Substitutions at the interface between a nanobody and a death-on-curing family toxin

The target is a type II toxin-antitoxin system death-on-curing family toxin from Verrucomicrobiota: MKPTPDDCVHLTIEIVLEIHSEALKNFGGSPAIRDEGLLASAVFAPQSTFGGKSPFTDIIEVAAAYLFYLCGNHPFVDGNKRTAMAAAIVFLRLNGIETKPDSANWEKLVLDVAAGRIDRATTTARLRKLVRIG

The starting binder is a 118-residue nanobody: QVQLVQSGGGLVQAGGSLRLSCAASVRLFILYAMGWYRQAPGKQRELVADIYANGRTNYADSGKGRFTISRDNAKNTVYLQMNRLKPEDTAVYYCHAENLITPGSKAWGQGTQVTVSS

Predicted starting complex, target first:
């Protein structure tokens, strides 16, 4: 059974911090959190519900929300783009969806989100092209 | 370092059942895909079953319908229930963990002998 936004494994702040730590491992940079409120907002927005039901249509849209909000909220001193990308990938993998290794298109996507050039709907559409069809 | 401690196993007559357990000493167990592999003498190690945090499972054909993998995320433990055992199931069974943040980073348990007599 394919997971749905109402029946999926979500990231926690603790998991995102572990992803952040790994993202900095070979790169260096400060492990400090720039804004804890913006971190919490980015992690919990993809999990929000109206009347106990997710407003998202599928788990790829949820993954795009993690990417979009982590990248846009910029909650860390360093490693925000790498953490946002990895968070989306880890979320998908936790829910049984693999991604394509197309690093050029991943980098382009993350840069466009970070620069504010695309909205969440466009982020979702581009992320769908980076997911392996199962 | 991930440490996987296995228990269960032993000698059983054909048609019998055994339950294998594997406890993981990790901080964030939900991040690990867990699995069981086996290796019979002179053969390569082969997948028996694996399980993800969301409960999704895969089974090798050799044990499909007889073996059930499950996990208890609260106890950091994965189980393999083996029913209707055959002499062909005789092997060393290995617990396996893969951290989903660092693909290719695999850990193995110490191995548990399962011997099925006819």

The site is largely helical, with hydrophobic target residues such as Ile15, Ile19, Val90 and Leu94 lying among the charged Glu14, Glu18, Glu22 and Arg93. All three binding loops of the nanobody, CDR1 to CDR3, reach it. Numbering is sequential along each chain and follows no antibody scheme. All structures and outcomes here are computed predictions, untested by experiment. Each step modifies the best design so far, called the template.

The first step changes isoleucine 30 to leucine and leucine 31 to glutamate in CDR1, where the original residues rest on target Val9 and Ile15, respectively. The pair ranks far worse, and no reliable binding arrangement emerges. A charge beside a hydrophobic surface is a plausible cause, although neither substitution is isolated.

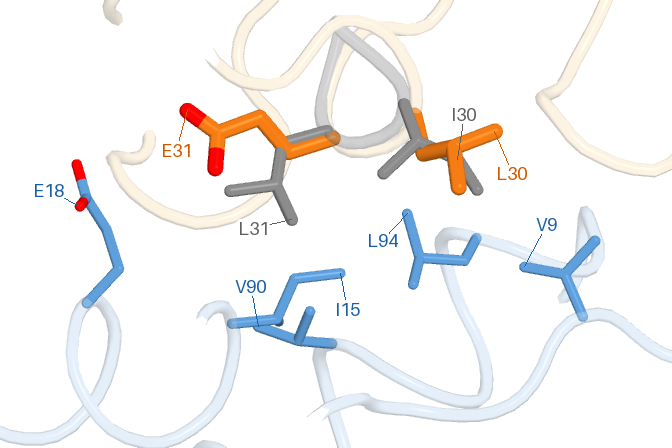
Isoleucine 30 to leucine and leucine 31 to glutamate, with old side chains in gray, new ones in orange, and target residues, including Val9 and Ile15, in blue. Each close-up shows one of several predicted models, with close polar atoms joined by dashes; the text follows the consensus of the predictions, so the two can differ.

In CDR3, threonine 102 to isoleucine alters a residue lying against target Glu22. The substitution is predicted to be tolerated, without displacing the template. Ile102 keeps the contact, suggesting that the hydroxyl is dispensable, though binder Pro103 leaves target Arg93.

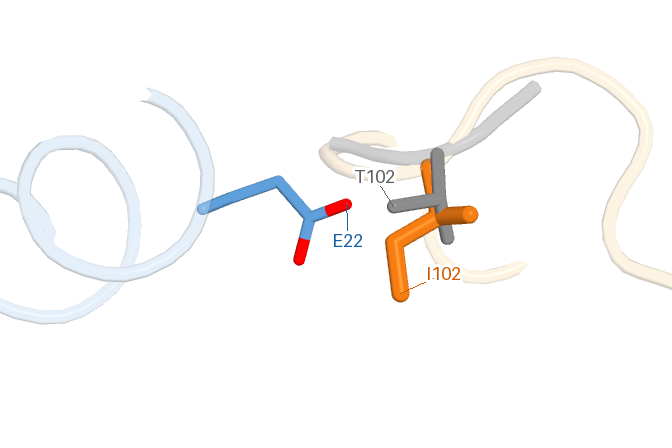
Threonine 102 to isoleucine, beside target Glu22.

Arginine 27 to phenylalanine replaces the CDR1 residue that forms salt bridges with target Glu14 and Glu18. The predicted loss is large. The nanobody can no longer be placed with confidence, probably because a neutral ring cannot pair with these acids.

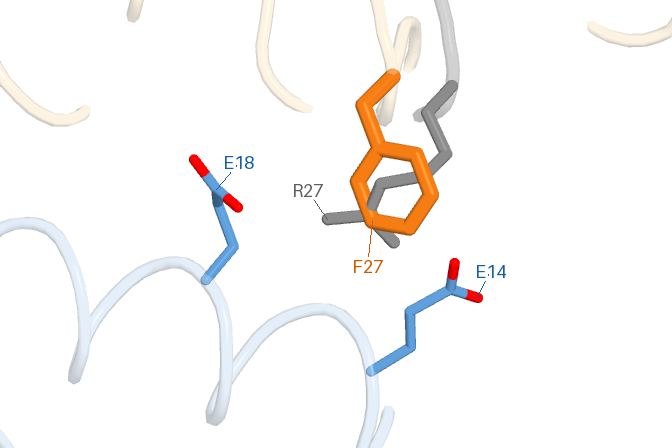
Arginine 27 to phenylalanine, with target Glu14 and Glu18.

Next comes phenylalanine 29 to serine, at a CDR1 position with no consistent target contact. The variant scores below the template. The nanobody shifts, and its Ile30 and Leu31 find new contacts, but its Arg27 loses both salt bridges, while Ser29 only grazes target Glu18. Phe29 may therefore support the shape of the loop.

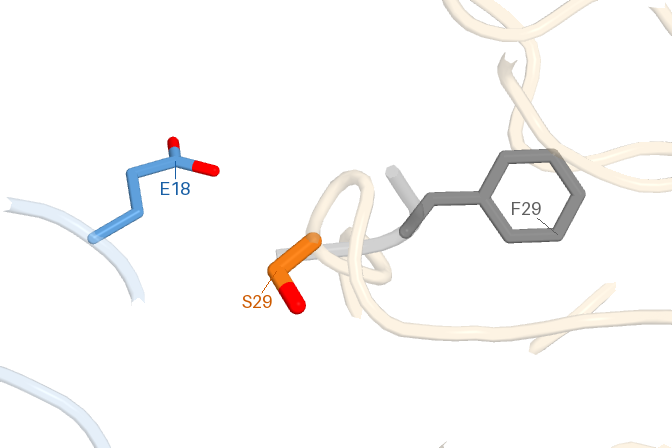
Phenylalanine 29 to serine near target Glu18, with the old binder superimposed on the new pose.

Leucine 31 to alanine shortens the side chain that meets target Ile15. The ranking is essentially unchanged, and the template stays. Ala31 brushes target Leu94, while binder Ile30 moves from target Val9 to Ile15, perhaps compensating for the missing leucine.

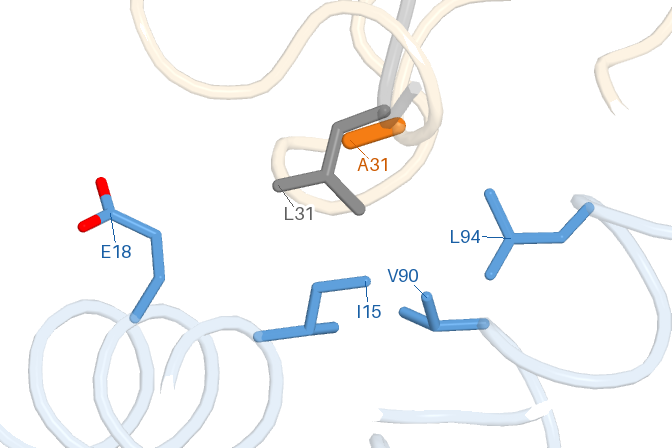
Leucine 31 to alanine, with target Ile15 and Leu94.

In CDR2, tyrosine 52 to valine replaces a ring that just reaches target Arg93. The modelled interaction gets stronger, and this design becomes the template. Val52 itself makes only light contacts, but binder Ala53 now meets target Val9, and binder Asn54 forms a backbone-to-backbone hydrogen bond with target Leu94. Binder Ile30 moves onto target Ile15. The smaller residue seems to let CDR2 settle closer.

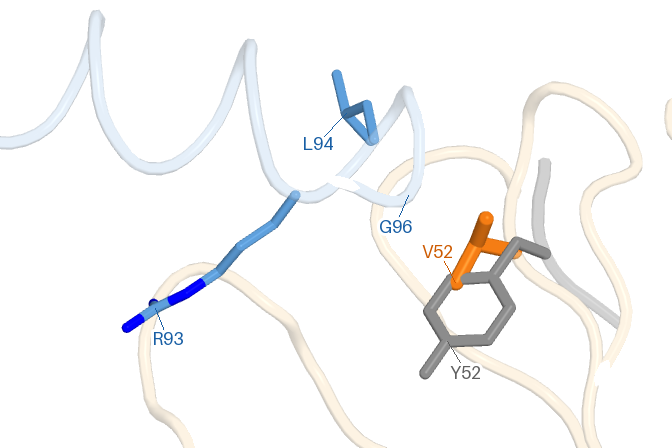
Tyrosine 52 to valine, with target Arg93, Leu94 and Gly96.

Asparagine 54 to serine follows, at a residue that touches target Asn95 and hydrogen-bonds to the backbones of Leu94 and Asn95. It scores about level with the template and is not retained. Ser54 keeps the backbone pairing and redirects the other bond to Leu94, apparently an even exchange.

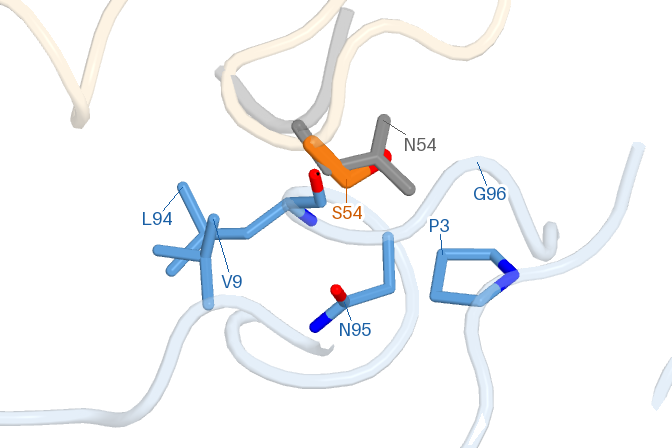
Asparagine 54 to serine, with target Val9, Leu94 and Asn95.

Leucine 31 to phenylalanine enlarges the residue resting on target Ile15. This is predicted to be severely damaging, leaving no dependable binding geometry. Since alanine is tolerated here, excess bulk is the likely difficulty.

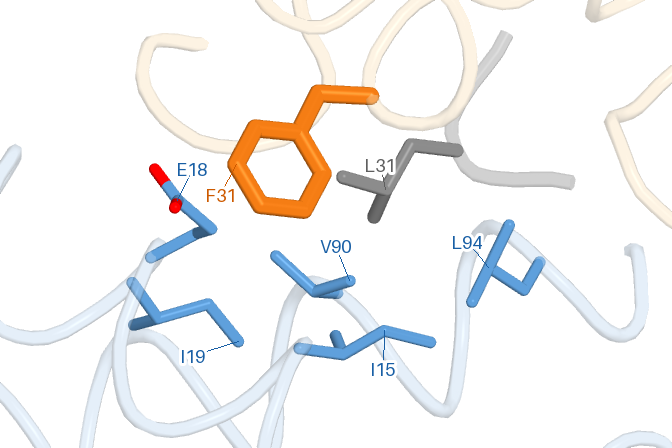
Leucine 31 to phenylalanine, with target Ile15, Val90 and Leu94.

The next step combines arginine 27 to tyrosine, at the salt bridges to target Glu14 and Glu18, with proline 103 to tyrosine, against target Arg93. The design ranks worse. Tyr27 scarcely reaches the glutamates, whereas Tyr103 holds its contact and binder Glu98 gains a salt bridge to target Arg93. Lost charge pairing in CDR1 would fit the phenylalanine result at position 27, but either substitution could contribute.

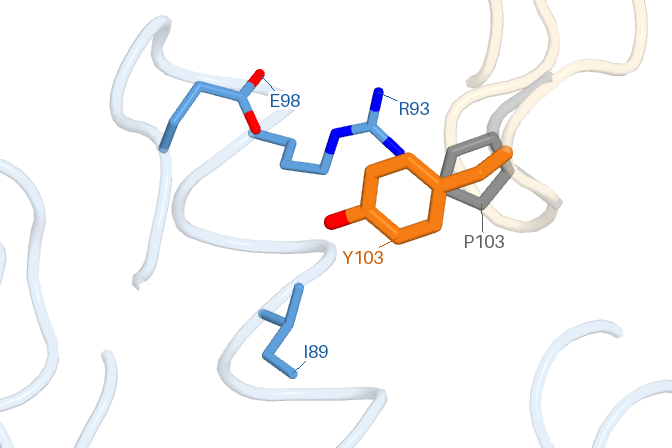
Proline 103 to tyrosine, with the target's Ile89, Arg93 and Glu98.

Isoleucine 30 to lysine and arginine 56 to methionine together replace residues touching target Ile15 and Gly96, respectively. The result is a predicted gain, and both enter the template. Lys30 skims target Val9 and Leu94, Met56 in CDR2 lies against target Pro3, and binder Val52 settles onto target Leu94. Methionine plausibly suits the nonpolar proline ring, though the credit cannot be divided.

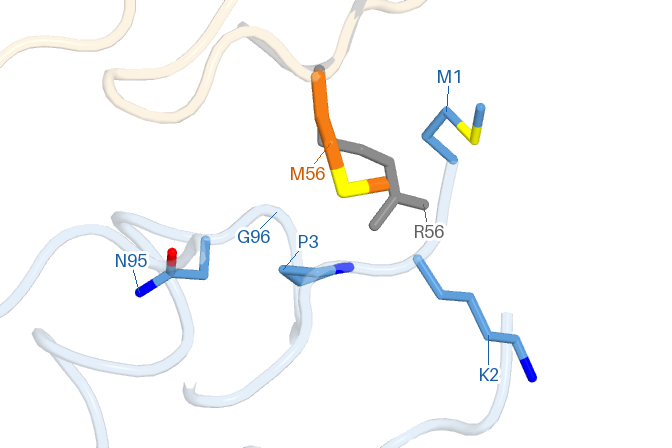
Arginine 56 to methionine, with target Met1, Lys2, Pro3 and Gly96.

Lysine 30 to proline is then paired with isoleucine 101 to valine. The lysine lightly touches target Val9 and Leu94, and the CDR3 isoleucine sits among target Glu18, Ile19, Glu22 and Val90. The modelled interaction gets weaker. Val101 retains only Ile19 and Glu22, Pro30 grazes Leu94, and binder Leu100 loses its backbone hydrogen bond to target Arg93. Reduced packing, a stiffer CDR1 or both may be responsible.

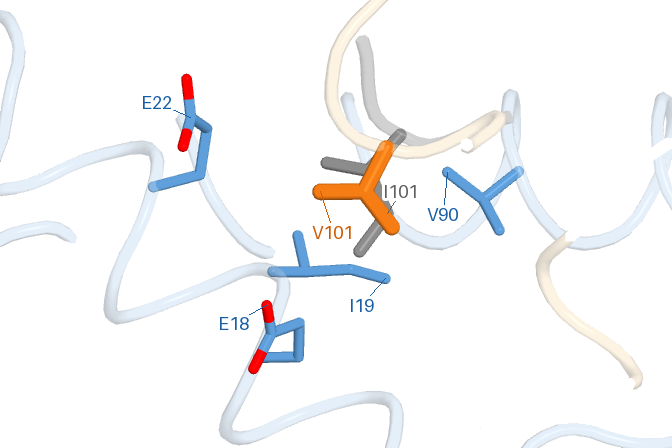
Isoleucine 101 to valine, with target Glu18, Ile19, Glu22 and Val90.

Isoleucine 101 to glutamine changes the same CDR3 contact on its own. The variant scores far below the template and has no well-defined placement. A polar amide is presumably a poor partner for target Ile19 and Val90.

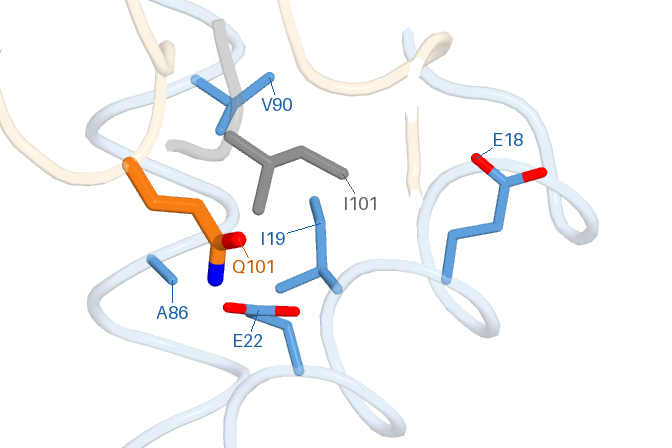
Isoleucine 101 to glutamine, with target Ile19, Glu22 and Val90.

Valine 52 to threonine exchanges a methyl group for a hydroxyl against target Leu94. A large predicted loss follows. Thr52 merely brushes target Gly96, binder Ala53 and Asn54 leave target Val9, and the backbone pairing with Leu94 disappears. Because valine and threonine have similar shapes, polarity is the probable cause.

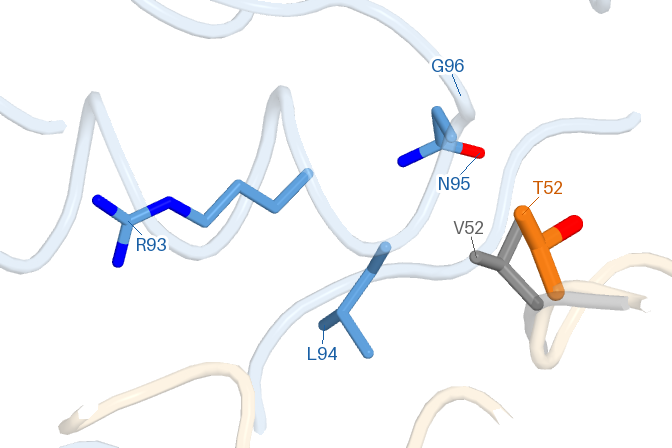
Valine 52 to threonine, with target Leu94 and Gly96.

Leucine 100 to isoleucine moves the branch point of a CDR3 residue that contacts target Arg93 and Leu94. This ranks worse. Ile100 keeps both contacts and its backbone hydrogen bond, and adds target Val90, yet binder Val52, Ala53 and Met56 all lose packing. The altered shape may unseat CDR2.

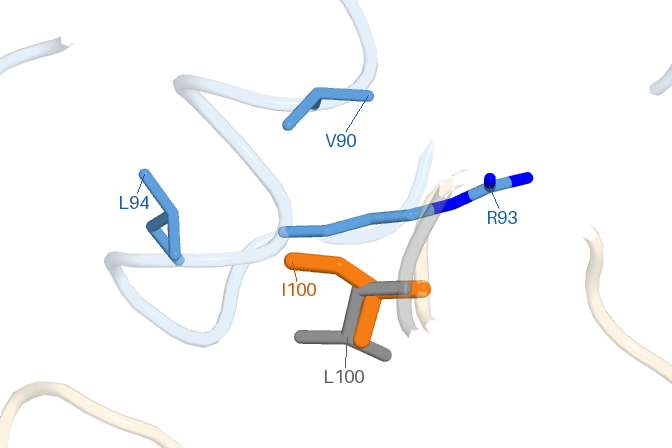
Leucine 100 to isoleucine, with target Val90, Arg93 and Leu94.

Leucine 28 to lysine puts a positive charge where CDR1 lies against target Glu14, Ile15 and Glu18. The design ranks far worse, with no convincing bound arrangement. Despite the nearby acids, this position seems to need nonpolar packing against Ile15 and the glutamates' carbon chains.

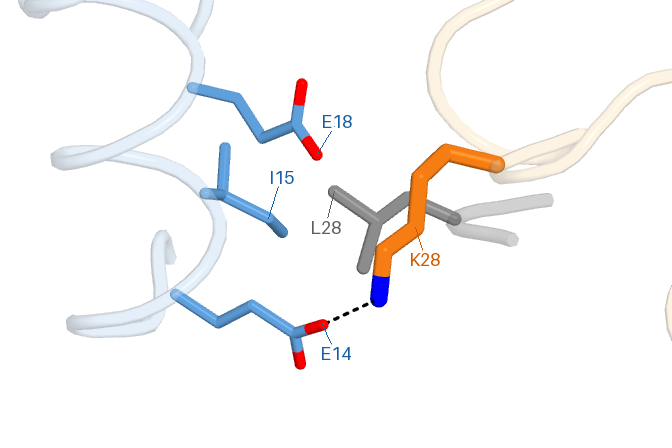
Leucine 28 to lysine, with target Glu14, Ile15 and Glu18.

Leucine 31 to phenylalanine recurs on the template carrying Lys30 and Met56, where the leucine still meets target Ile15. The modelled interaction gets much weaker. Phe31 reaches target Ile15 and Val90, and some contacts form elsewhere, but binder Ala53 leaves target Val9 and binder Asn54 loses both hydrogen bonds. The ring appears to be accommodated at the expense of these CDR2 contacts.

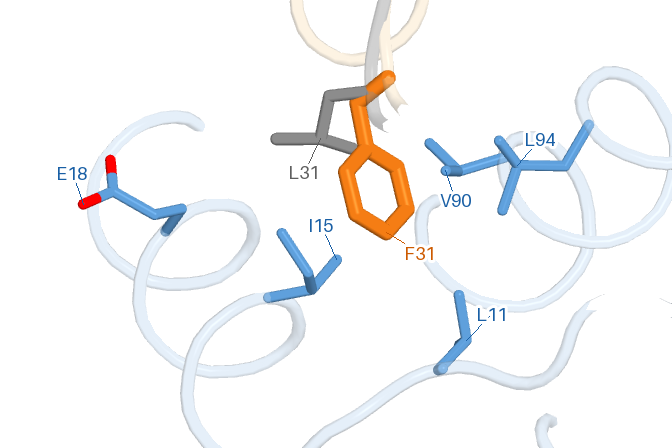
Leucine 31 to phenylalanine, with target Leu11, Ile15 and Val90.

Asparagine 54 to serine also recurs, with the asparagine now touching target Val9 as well as bonding to Leu94 and Asn95. Here it is predicted to be advantageous and joins the template. Ser54 again directs both hydrogen bonds to Leu94, while binder Met56 gains target Met1 and Lys2. The benefit may depend on that methionine, which the earlier template lacks.

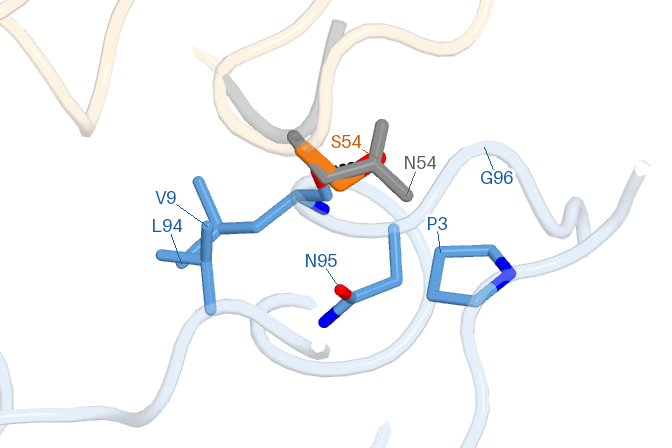
Asparagine 54 to serine, with target Pro3, Val9, Leu94 and Asn95.

Leucine 28 to methionine, against target Glu14 and Glu18, is combined with serine 54 to valine, at the hydrogen bonds to target Leu94. The pair scores far below the template. Met28 keeps its contacts, and Val54 keeps the backbone pairing and adds target Pro3, but the hydroxyl's bond is gone, as is that from binder Leu100 to target Arg93. These losses may explain the result, though neither substitution is tested alone.

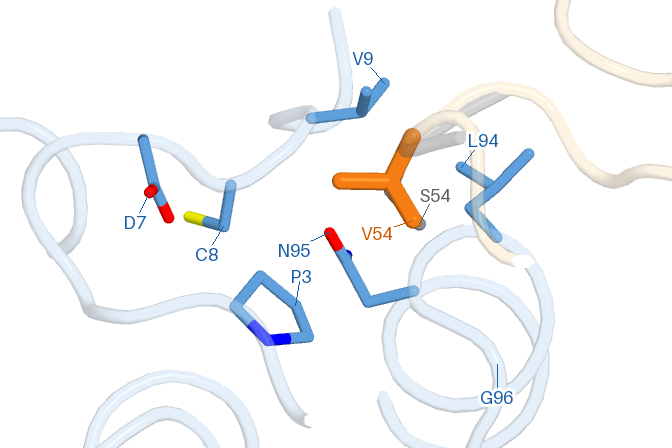
Serine 54 to valine, with target Pro3, Val9, Leu94 and Asn95.

The best design carries Lys30, Val52, Ser54 and Met56, ranks far better than the start, and has a confidently predicted interface: QVQLVQSGGGLVQAGGSLRLSCAASVRLFKLYAMGWYRQAPGKQRELVADIVASGMTNYADSGKGRFTISRDNAKNTVYLQMNRLKPEDTAVYYCHAENLITPGSKAWGQGTQVTVSS

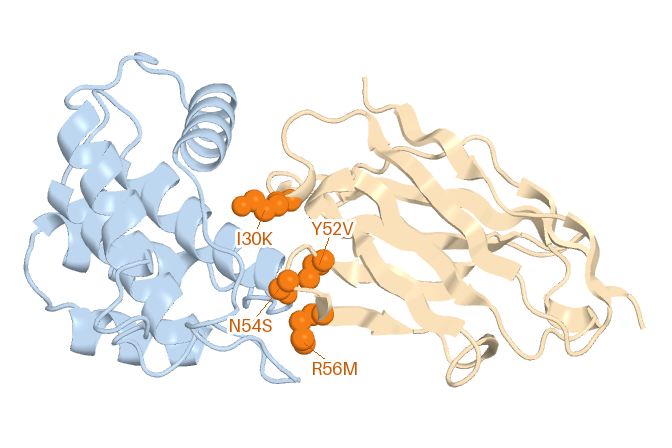
The final complex, with the target in pale blue, the binder in pale orange and the substituted side chains as orange spheres.

Against this target, the predictions favor an interface shared among all three binder loops. In CDR1, they favor positively charged Arg27 opposite target Glu14 and Glu18, nonpolar Leu28 beside it, Phe29 as a probable support, and a modest aliphatic residue at 31. In CDR2, they favor small, nonpolar Val52, Ser54 bonded to the backbone of target Leu94, and Met56, introduced together with Lys30, against the target's amino terminus. In CDR3, they favor Leu100 against target Arg93 and Leu94, and hydrophobic Ile101 beside target Ile19, while position 102 accepts threonine or isoleucine.

The predictions argue against an aromatic ring at binder position 27 or 31, lysine at 28, polar residues at 29, 52 or 101, and isoleucine at 100. They also suggest judging each substitution across the whole interface, since a contact gained in one loop can accompany greater losses in another.